# Side-chain requirements of a nanobody against a plant glutaredoxin domain

A helical surface that mixes aliphatic side chains with serines, histidines and amides poses a particular chemical problem. A binder must shield the nonpolar groups from water without leaving the neighboring polar groups short of hydrogen-bond partners. Such a surface was addressed here on a glutaredoxin domain-containing protein from Pentapetalae, possibly one domain of a longer chain, with a nanobody (VHH) of 115 residues.

Target sequence: MDTLRPLVDEKPVVIFSKNSTDPVSHSMKHLFISYGANPIVYELNELSNRQEVENALGTMGHVPSVPAIFIGGNFIGGANDVISLQVRGELAQRLIDARAIWVWNGDR

Starting nanobody: QVQLQESGGGLVQPGGSLRLSCAASGSSISGYIVGWYRQPPGKQREWVATILSTGRPFYADSVKGRFAISRDNAKNTVYLQMNDLKPEDTAVYYCNALGVDDLSWGQGTQVTVSS

The two are predicted to dock like this:
């Protein structure tokens, strides 16, 4: 079951991508970098346990799809879900809560 | 729904320059993440550059320092300035735009760099 746990806990932002040429995964990686996060990308075509990982991801939604994004070990969804958080102004706080990015308040 | 049209491709000698345009219609490109990708002859499509809605650019290592991506939201267009072109830059170049529920691709423009 928890084939994903060691992978999604590796870093505060984890992206599962189909392969290195997936344009949606590239856009997601760059979006997170622009917030100051350091996402880790697992390319499914390079995983030795690809089928187990794909099966686990498939149980988290209606249709198995990539990119699949986790923040703070929690499944966020696909690219549309991340962009929706950004448009609502909620993405930065999710990244802060997961300790993916650092915010100085200016009172030091 | 955004529709994309690339232009600016052509034949150029090594060391030359081209400027590609990715013109959007149907809706504003502002708020979209726009990328340039290329498919060399007989090879898989590869990422070239990305520009975020904020204007922050990212580049593949193979083009960093030679290519510059920019956006002009008033003209609803994203550009790829390609300088110091090399034969390995020969490819069909595509742009795409990614929004909340929308991923759109252009049809591609051919760039050929040959001596």
């Amino acid at each position: 079951m928890d084939t994903l746990r060691p992978l999604v806990d590796e870093k505060p932002v984890v992206i599962f991508s189909k392969n290195s040429t997936d344009p949606v995964s590239h856009s997601m990686k760059h979006l997170f970098i622009s917030y100051g996060a350091n996402p880790i990308v697992y390319e499914l075509n390079e995983l030795s346990n690809r089928q187990e990982v794909e099966n686990a991801l498939g149980t988290m939604g209606h249709v198995p799809s990539v990119p699949a994004i986790f923040i703070g070990g929690n499944f966020i969804g696909g690219a549309n879900d991340v962009i929706s958080l950004q448009v609502r102004g909620e993405l930065a706080q999710r990244l802060i809560d997961a300790r993916a990015i650092w915010v100085w308040n200016g009172d030091r | 729904q955004v529709q994309l049209q690339e232009s600016g491709g052509g034949l150029v000698q090594p060391g030359g320059s081209l400027r590609l345009s990715c013109a959007a219609s149907g809706s504003s490109i502002s708020g979209y993440i726009v990328g340039w990708y290329r498919q060399p002859p007989g090879k898989q499509r590869e990422w070239v550059a990305t520009i975020l809605s904020t204007g922050r650019p990212f580049y593949a290592d193979s083009v960093k320092g030679r290519f510059a991506i920019s956006r002009d939201n008033a003209k609803n267009t994203v550009y790829l300035q390609m300088n110091d072109l090399k034969p390995e830059d020969t490819a069909v170049y595509y742009c795409n735009a990614l929004g909340v529920d929308d991923l759109s691709w252009g049809q591609g423009t051919q760039v050929t760099v040959s001596s």

All structures were computed, and each effect described rests on a model's assessment of the predicted interface rather than on measurement. Residues are numbered sequentially along each chain, not by an antibody scheme. Each mutant carried one swap in the nanobody and was compared with the current lead, the best design up to that point.

In the starting model, the framework residues Y37 and W105 lay against target P23, and W47 against target H26 and H30. CDR2 covered the target from H30 to S34, CDR1 met target S27, and CDR3 reached target I83.

## The CDR3 and CDR1 contacts at target I83 and S27

The first mutant carried L98→Q in CDR3, where the leucine had rested against target I83. Predicted binding was sharply reduced. The mutant could not be placed on the target with confidence, so its contacts were unknown. A polar amide was probably a poor substitute for a hydrocarbon beside an isoleucine.

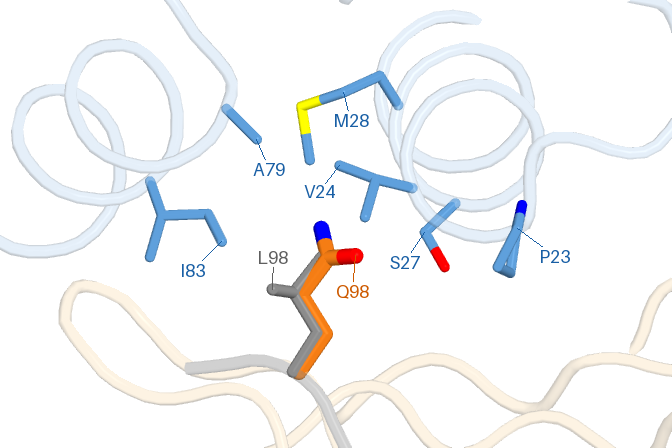
L98→Q laid onto the earlier design's pose near target P23, V24, S27, M28, A79 and I83, with the old side chain in gray, the new one in orange and target residues in blue. Each close-up shows one of several predicted models, with close polar atoms joined by dashes; the description keeps to bonds found in a majority of the models.

The swap I33→L altered a CDR1 residue that had touched target S27. This mutant was a far poorer predicted binder, and again no reliable arrangement of the complex emerged. Since the two residues are isomers, shape was the likely cause: isoleucine branches at the β-carbon, whereas leucine carries its branch farther out.

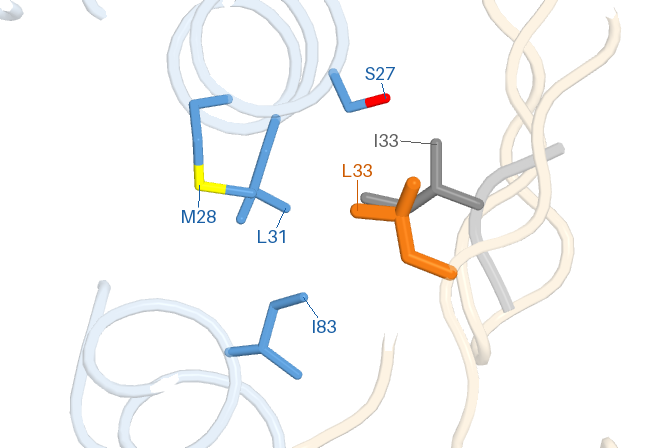
Nanobody I33→L with target S27, M28, L31 and I83.

In CDR3, V100→P replaced another neighbor of target I83. The modelled interface improved greatly, and this mutant became the current lead. The proline touched both I83 and S84 of the target. Nanobody I33 now reached target I83, L98 reached target A79, and the G99 backbone formed a hydrogen bond to target N80, although T50 lost its close packing with target H30. Proline restricts the backbone while remaining nonpolar, so it may have held the loop in a shape suited to this helix.

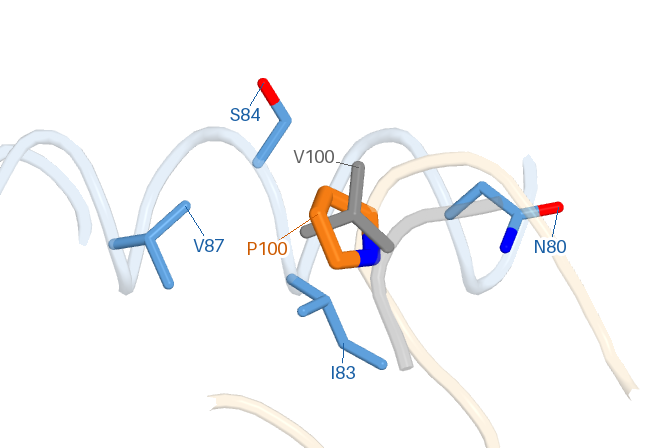
V100→P with target N80, I83, S84 and V87.

Nanobody D102, whose backbone was hydrogen-bonded to target N80 in the new lead, was the site of D102→Q. The predicted effect was strongly negative. The glutamine only grazed N80, and nanobody I33 drew away from target I83. Because the lost bond had involved the backbone, the aspartate side chain may have served indirectly, by supporting the conformation of the loop.

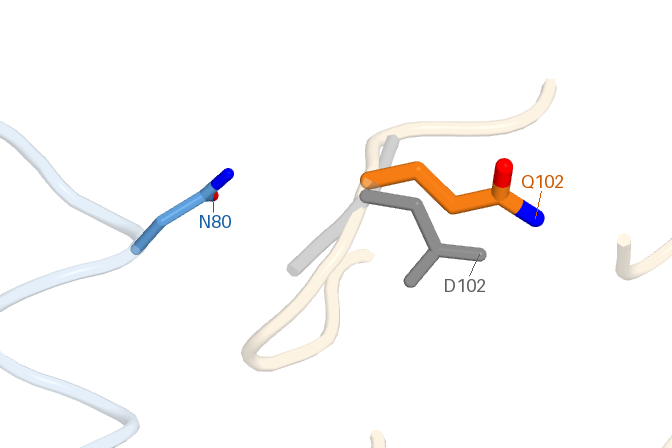
D102→Q with target N80.

## CDR2 and the border at target Q86 and N80

The swap L52→V shortened a CDR2 side chain that had lain against target H30 and L31. The result was a better predicted binder, which took over as the current lead. The valine contacted target H30 and S34, and T50 regained its packing with H30. Both the G31 backbone and S53 of the nanobody formed hydrogen bonds to target Q86, while L98 lost target A79. The smaller residue plausibly let CDR1 and CDR2 settle within reach of the glutamine.

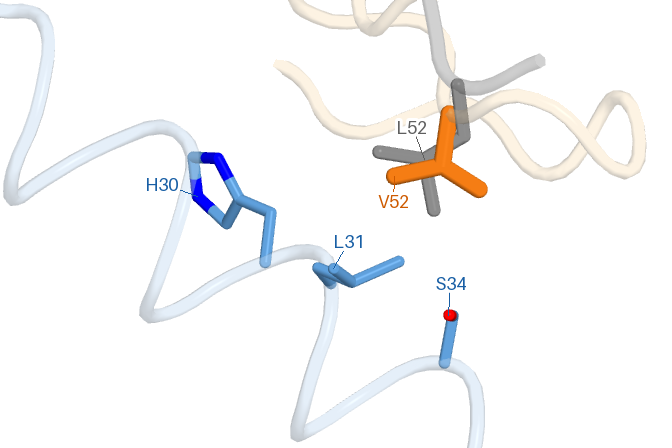
L52→V with target H30, L31 and S34.

With G31→L, a side chain was added to the CDR1 glycine whose backbone bonded to target Q86. Predicted binding was essentially unchanged, and the swap was not retained. The leucine met target V87 in place of that bond, L98 recovered target A79, and P100 lost target S84. These gains and losses appeared to cancel.

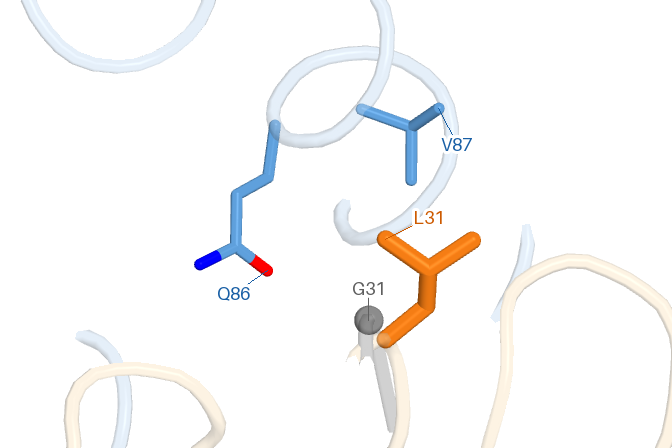
Nanobody G31→L with target Q86 and V87.

The next mutant, D101→A, removed a CDR3 carboxylate from a residue that only brushed target N80. The predicted effect was neutral, so the current lead stood. Alanine was just as peripheral, although L98 gained target A79 and the P100 backbone bonded to target S84. The charge at this position seemed to contribute little.

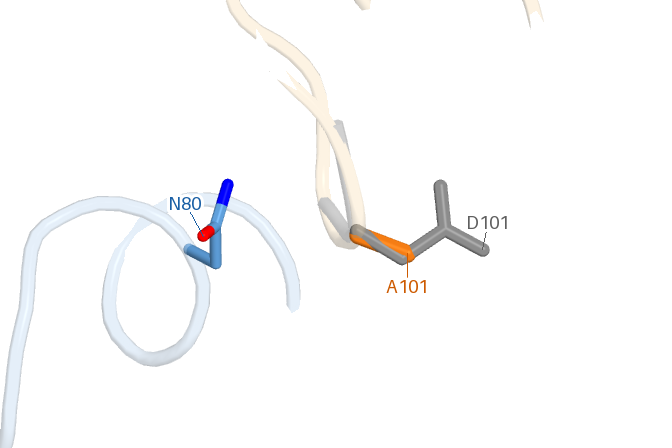
D101→A with target N80.

In CDR2, S53→Y put an aromatic ring in place of the serine that bonded to target Q86. The modelled interface deteriorated. The tyrosine lay against target L31 and Q86 and formed a hydrogen bond to target Y35, but neither it nor G31 bonded to Q86, and P100 lost target S84. The ring probably took up space that the loops needed for their close approach.

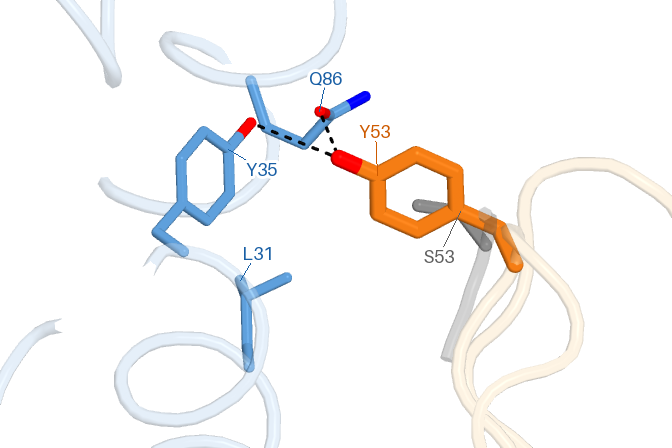
S53→Y with target L31, Y35 and Q86.

The swap F58→L concerned a CDR2 ring that spanned target H30, I33 and S34. It gave a much poorer predicted binder. Leucine kept H30 and I33 but not S34, whose backbone instead bonded to nanobody R56. V52 lost target H30, and the bonds from G31 to target Q86 and from G99 to target N80 disappeared. The broad, flat ring may therefore have helped to orient the whole nanobody.

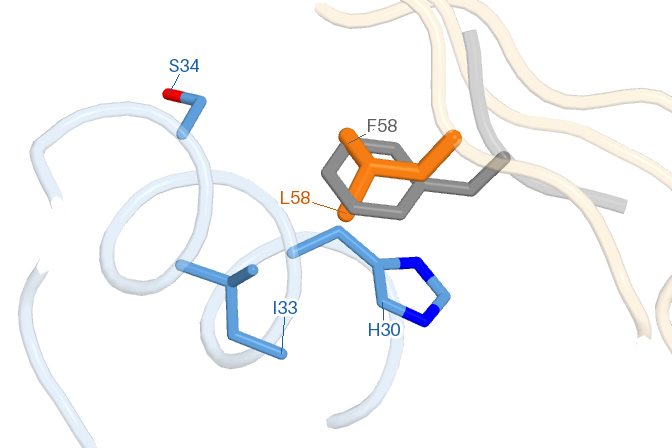
F58→L with target H30, I33 and S34.

Position 53 was varied again with S53→W, at the same serine partner of target Q86. Predicted binding was reduced. Tryptophan contacted target L31 and Q86, and L103 moved against target V24, but the serine's hydrogen bond was lost, together with those of G31 and G99 and the contact of P100 with target S84. As with tyrosine, added bulk apparently did not repay the polar contacts it displaced.

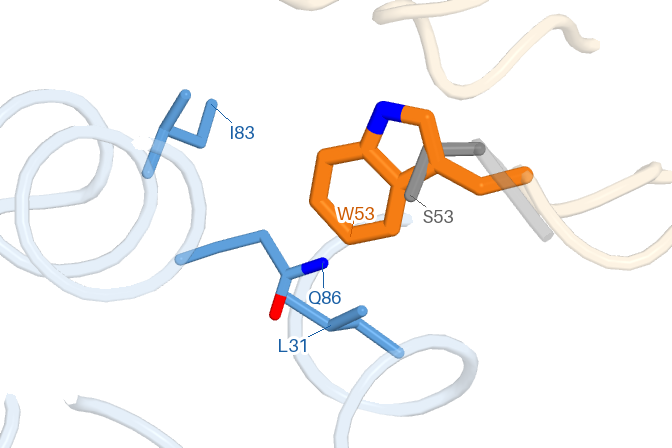
S53→W with target L31, I83 and Q86.

## CDR3 between target N80 and V24

The mutant G99→R introduced a long, cationic side chain where the glycine backbone had bonded to target N80. The predicted effect was severely negative. The model offered no dependable placement, so contacts could not explain the result, though crowding of the loop was one possibility.

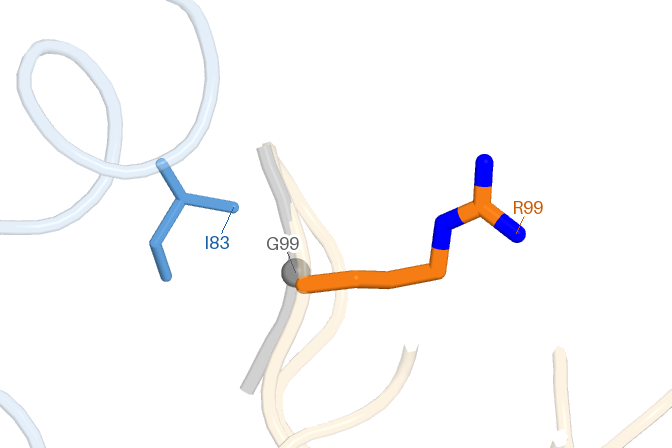
G99→R with target I83.

A flexible amine replaced the same N80-bonded glycine in G99→K. Here the modelled interface deteriorated markedly. The lysine made only glancing contact with target I83, and the backbone bond to N80 passed to nanobody D101. G31 lost target Q86, and P100 lost target S84. The loop seemed to have shifted to accommodate the side chain.

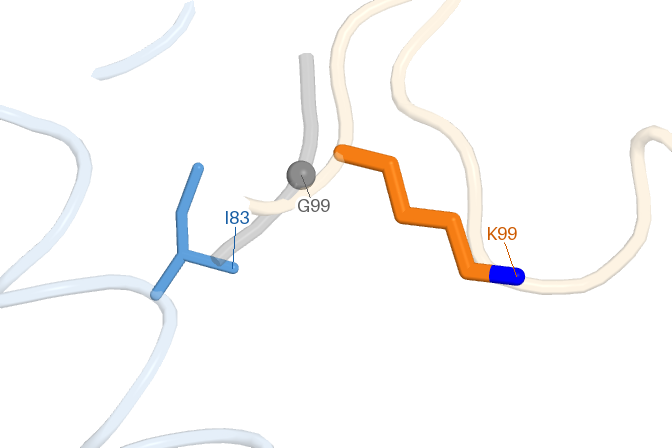
G99→K with target I83.

Farther along CDR3, L103→F enlarged a residue that had scarcely reached target V24. Predicted binding was improved, and the swap was carried into the current lead. The ring rested on V24, L98 regained target A79, and the P100 backbone bonded to target S84. The larger nonpolar group probably filled space that leucine had left open. This apparently outweighed the loss of hydrogen bonds from G31 to target Q86 and from Y37 to the backbone of target P23.

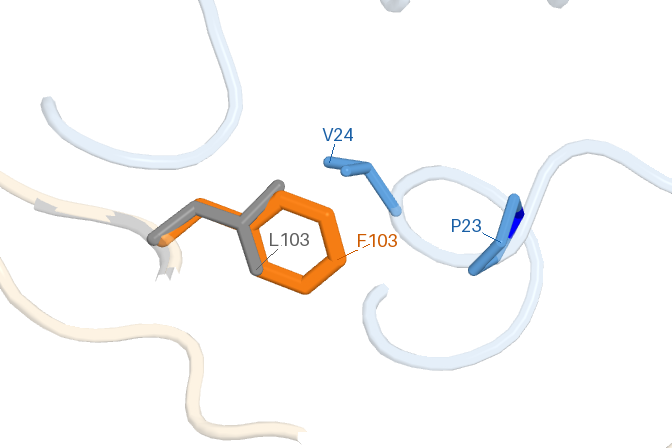
L103→F with target P23 and V24.

On this background, G99→Q placed an uncharged side chain on the glycine that still bonded to target N80. The mutant was a far poorer predicted binder. Glutamine only skimmed target N80 and I83. Although Y37 recovered its bond to target P23, nanobody I33 lost target I83, L98 lost target A79, and P100 lost its bond to target S84. Positive charge thus could not account for all the results at position 99, and a lack of room or a need for glycine's backbone freedom was more likely.

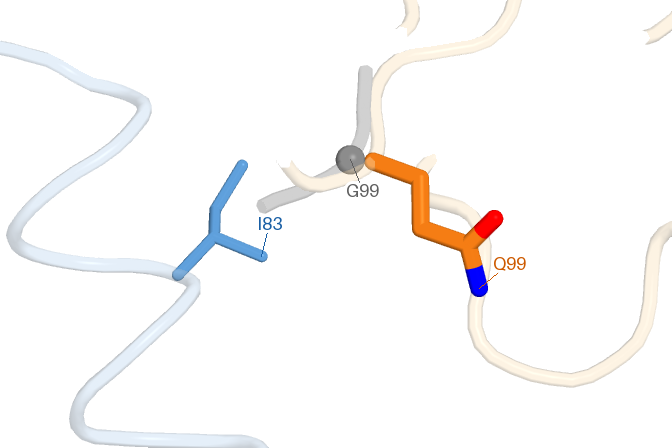
G99→Q with target I83.

## The CDR2 and CDR1 contacts along target S27 to S34

The swap F58→H exchanged the phenyl ring over target H30, I33 and S34 for a smaller, polar one. The predicted effect was negative. Histidine kept H30 and I33 and bonded to the H30 backbone, and F103 gained target P23. However, position 58 no longer reached S34, and hydrogen bonds were lost from T50 to target H30, from R56 to the backbone of target I33, and from P100 to target S84. Together with the leucine mutant, this suggested that both a flat ring and sufficient reach mattered.

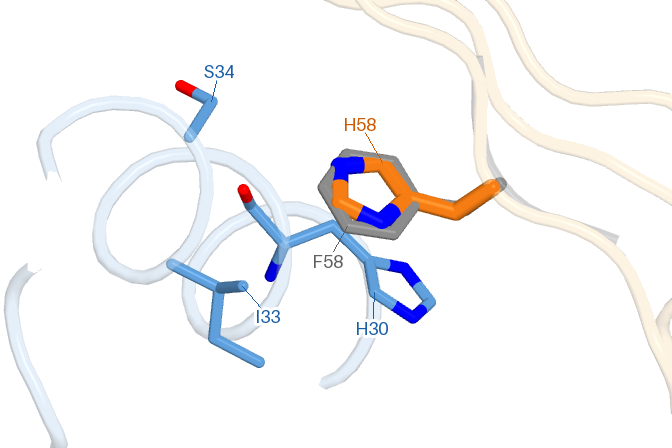
F58→H with target H30, I33 and S34.

In CDR1, I33→V trimmed a residue that by then touched target S27, L31 and I83. Predicted binding stayed about the same, and the current lead was kept. Valine retained S27 and L31, and G31 regained its bond to target Q86, while positions 33 and 98 both lost target I83. That valine was tolerated where leucine had not been pointed to β-branching as the important feature, though the two were examined in different leads.

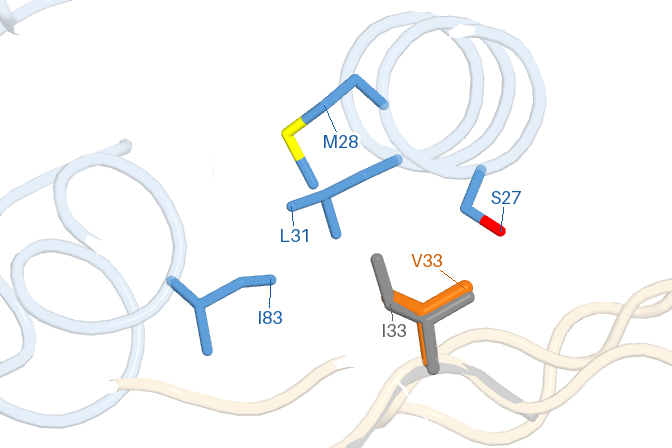
Nanobody I33→V with target S27, M28, L31 and I83.

## The interface as a whole

The best design combined V100→P, L52→V and L103→F. It was a far better predicted binder than the starting nanobody, and its interface was modelled with confidence.

Final nanobody: QVQLQESGGGLVQPGGSLRLSCAASGSSISGYIVGWYRQPPGKQREWVATIVSTGRPFYADSVKGRFAISRDNAKNTVYLQMNDLKPEDTAVYYCNALGPDDFSWGQGTQVTVSS

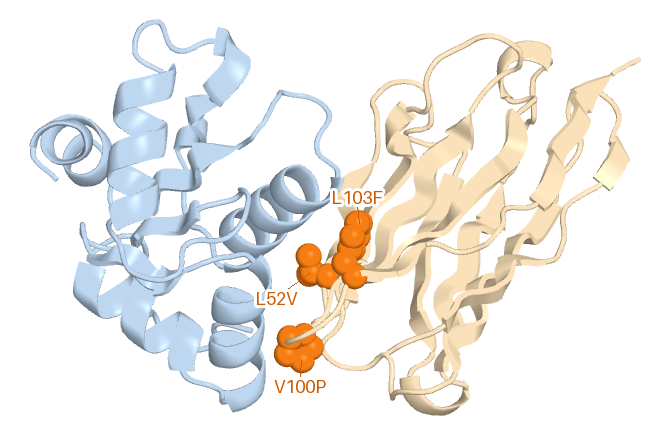
The final complex, with the target in pale blue, the nanobody in pale orange and the side chains that differ from the start as orange spheres.

Over target V24, A79, I83 and S84, the predictions favored a nonpolar CDR3 with leucine at 98, proline at 100 and phenylalanine at 103. They also favored glycine at 99, bonded through its backbone to target N80, and aspartate over glutamine at 102. Against target S27 and L31, nanobody position 33 was best served by a β-branched residue. Along target H30 to S34, the preferred CDR2 had a compact valine at 52 and phenylalanine at 58, with a small serine at 53 bonded to target Q86. Nanobody Y37, W47, T50, R56 and W105 completed the modelled interface but were never varied.

Positions 31 and 101 each accepted a swap with little predicted effect. The predictions argued against a polar amide at 98, long side chains at 99, leucine at 33, bulky aromatics at 53 and smaller replacements for the ring at 58. Added bulk was favored where it closed a gap, as at target V24, and disfavored where it displaced the loops' existing contacts.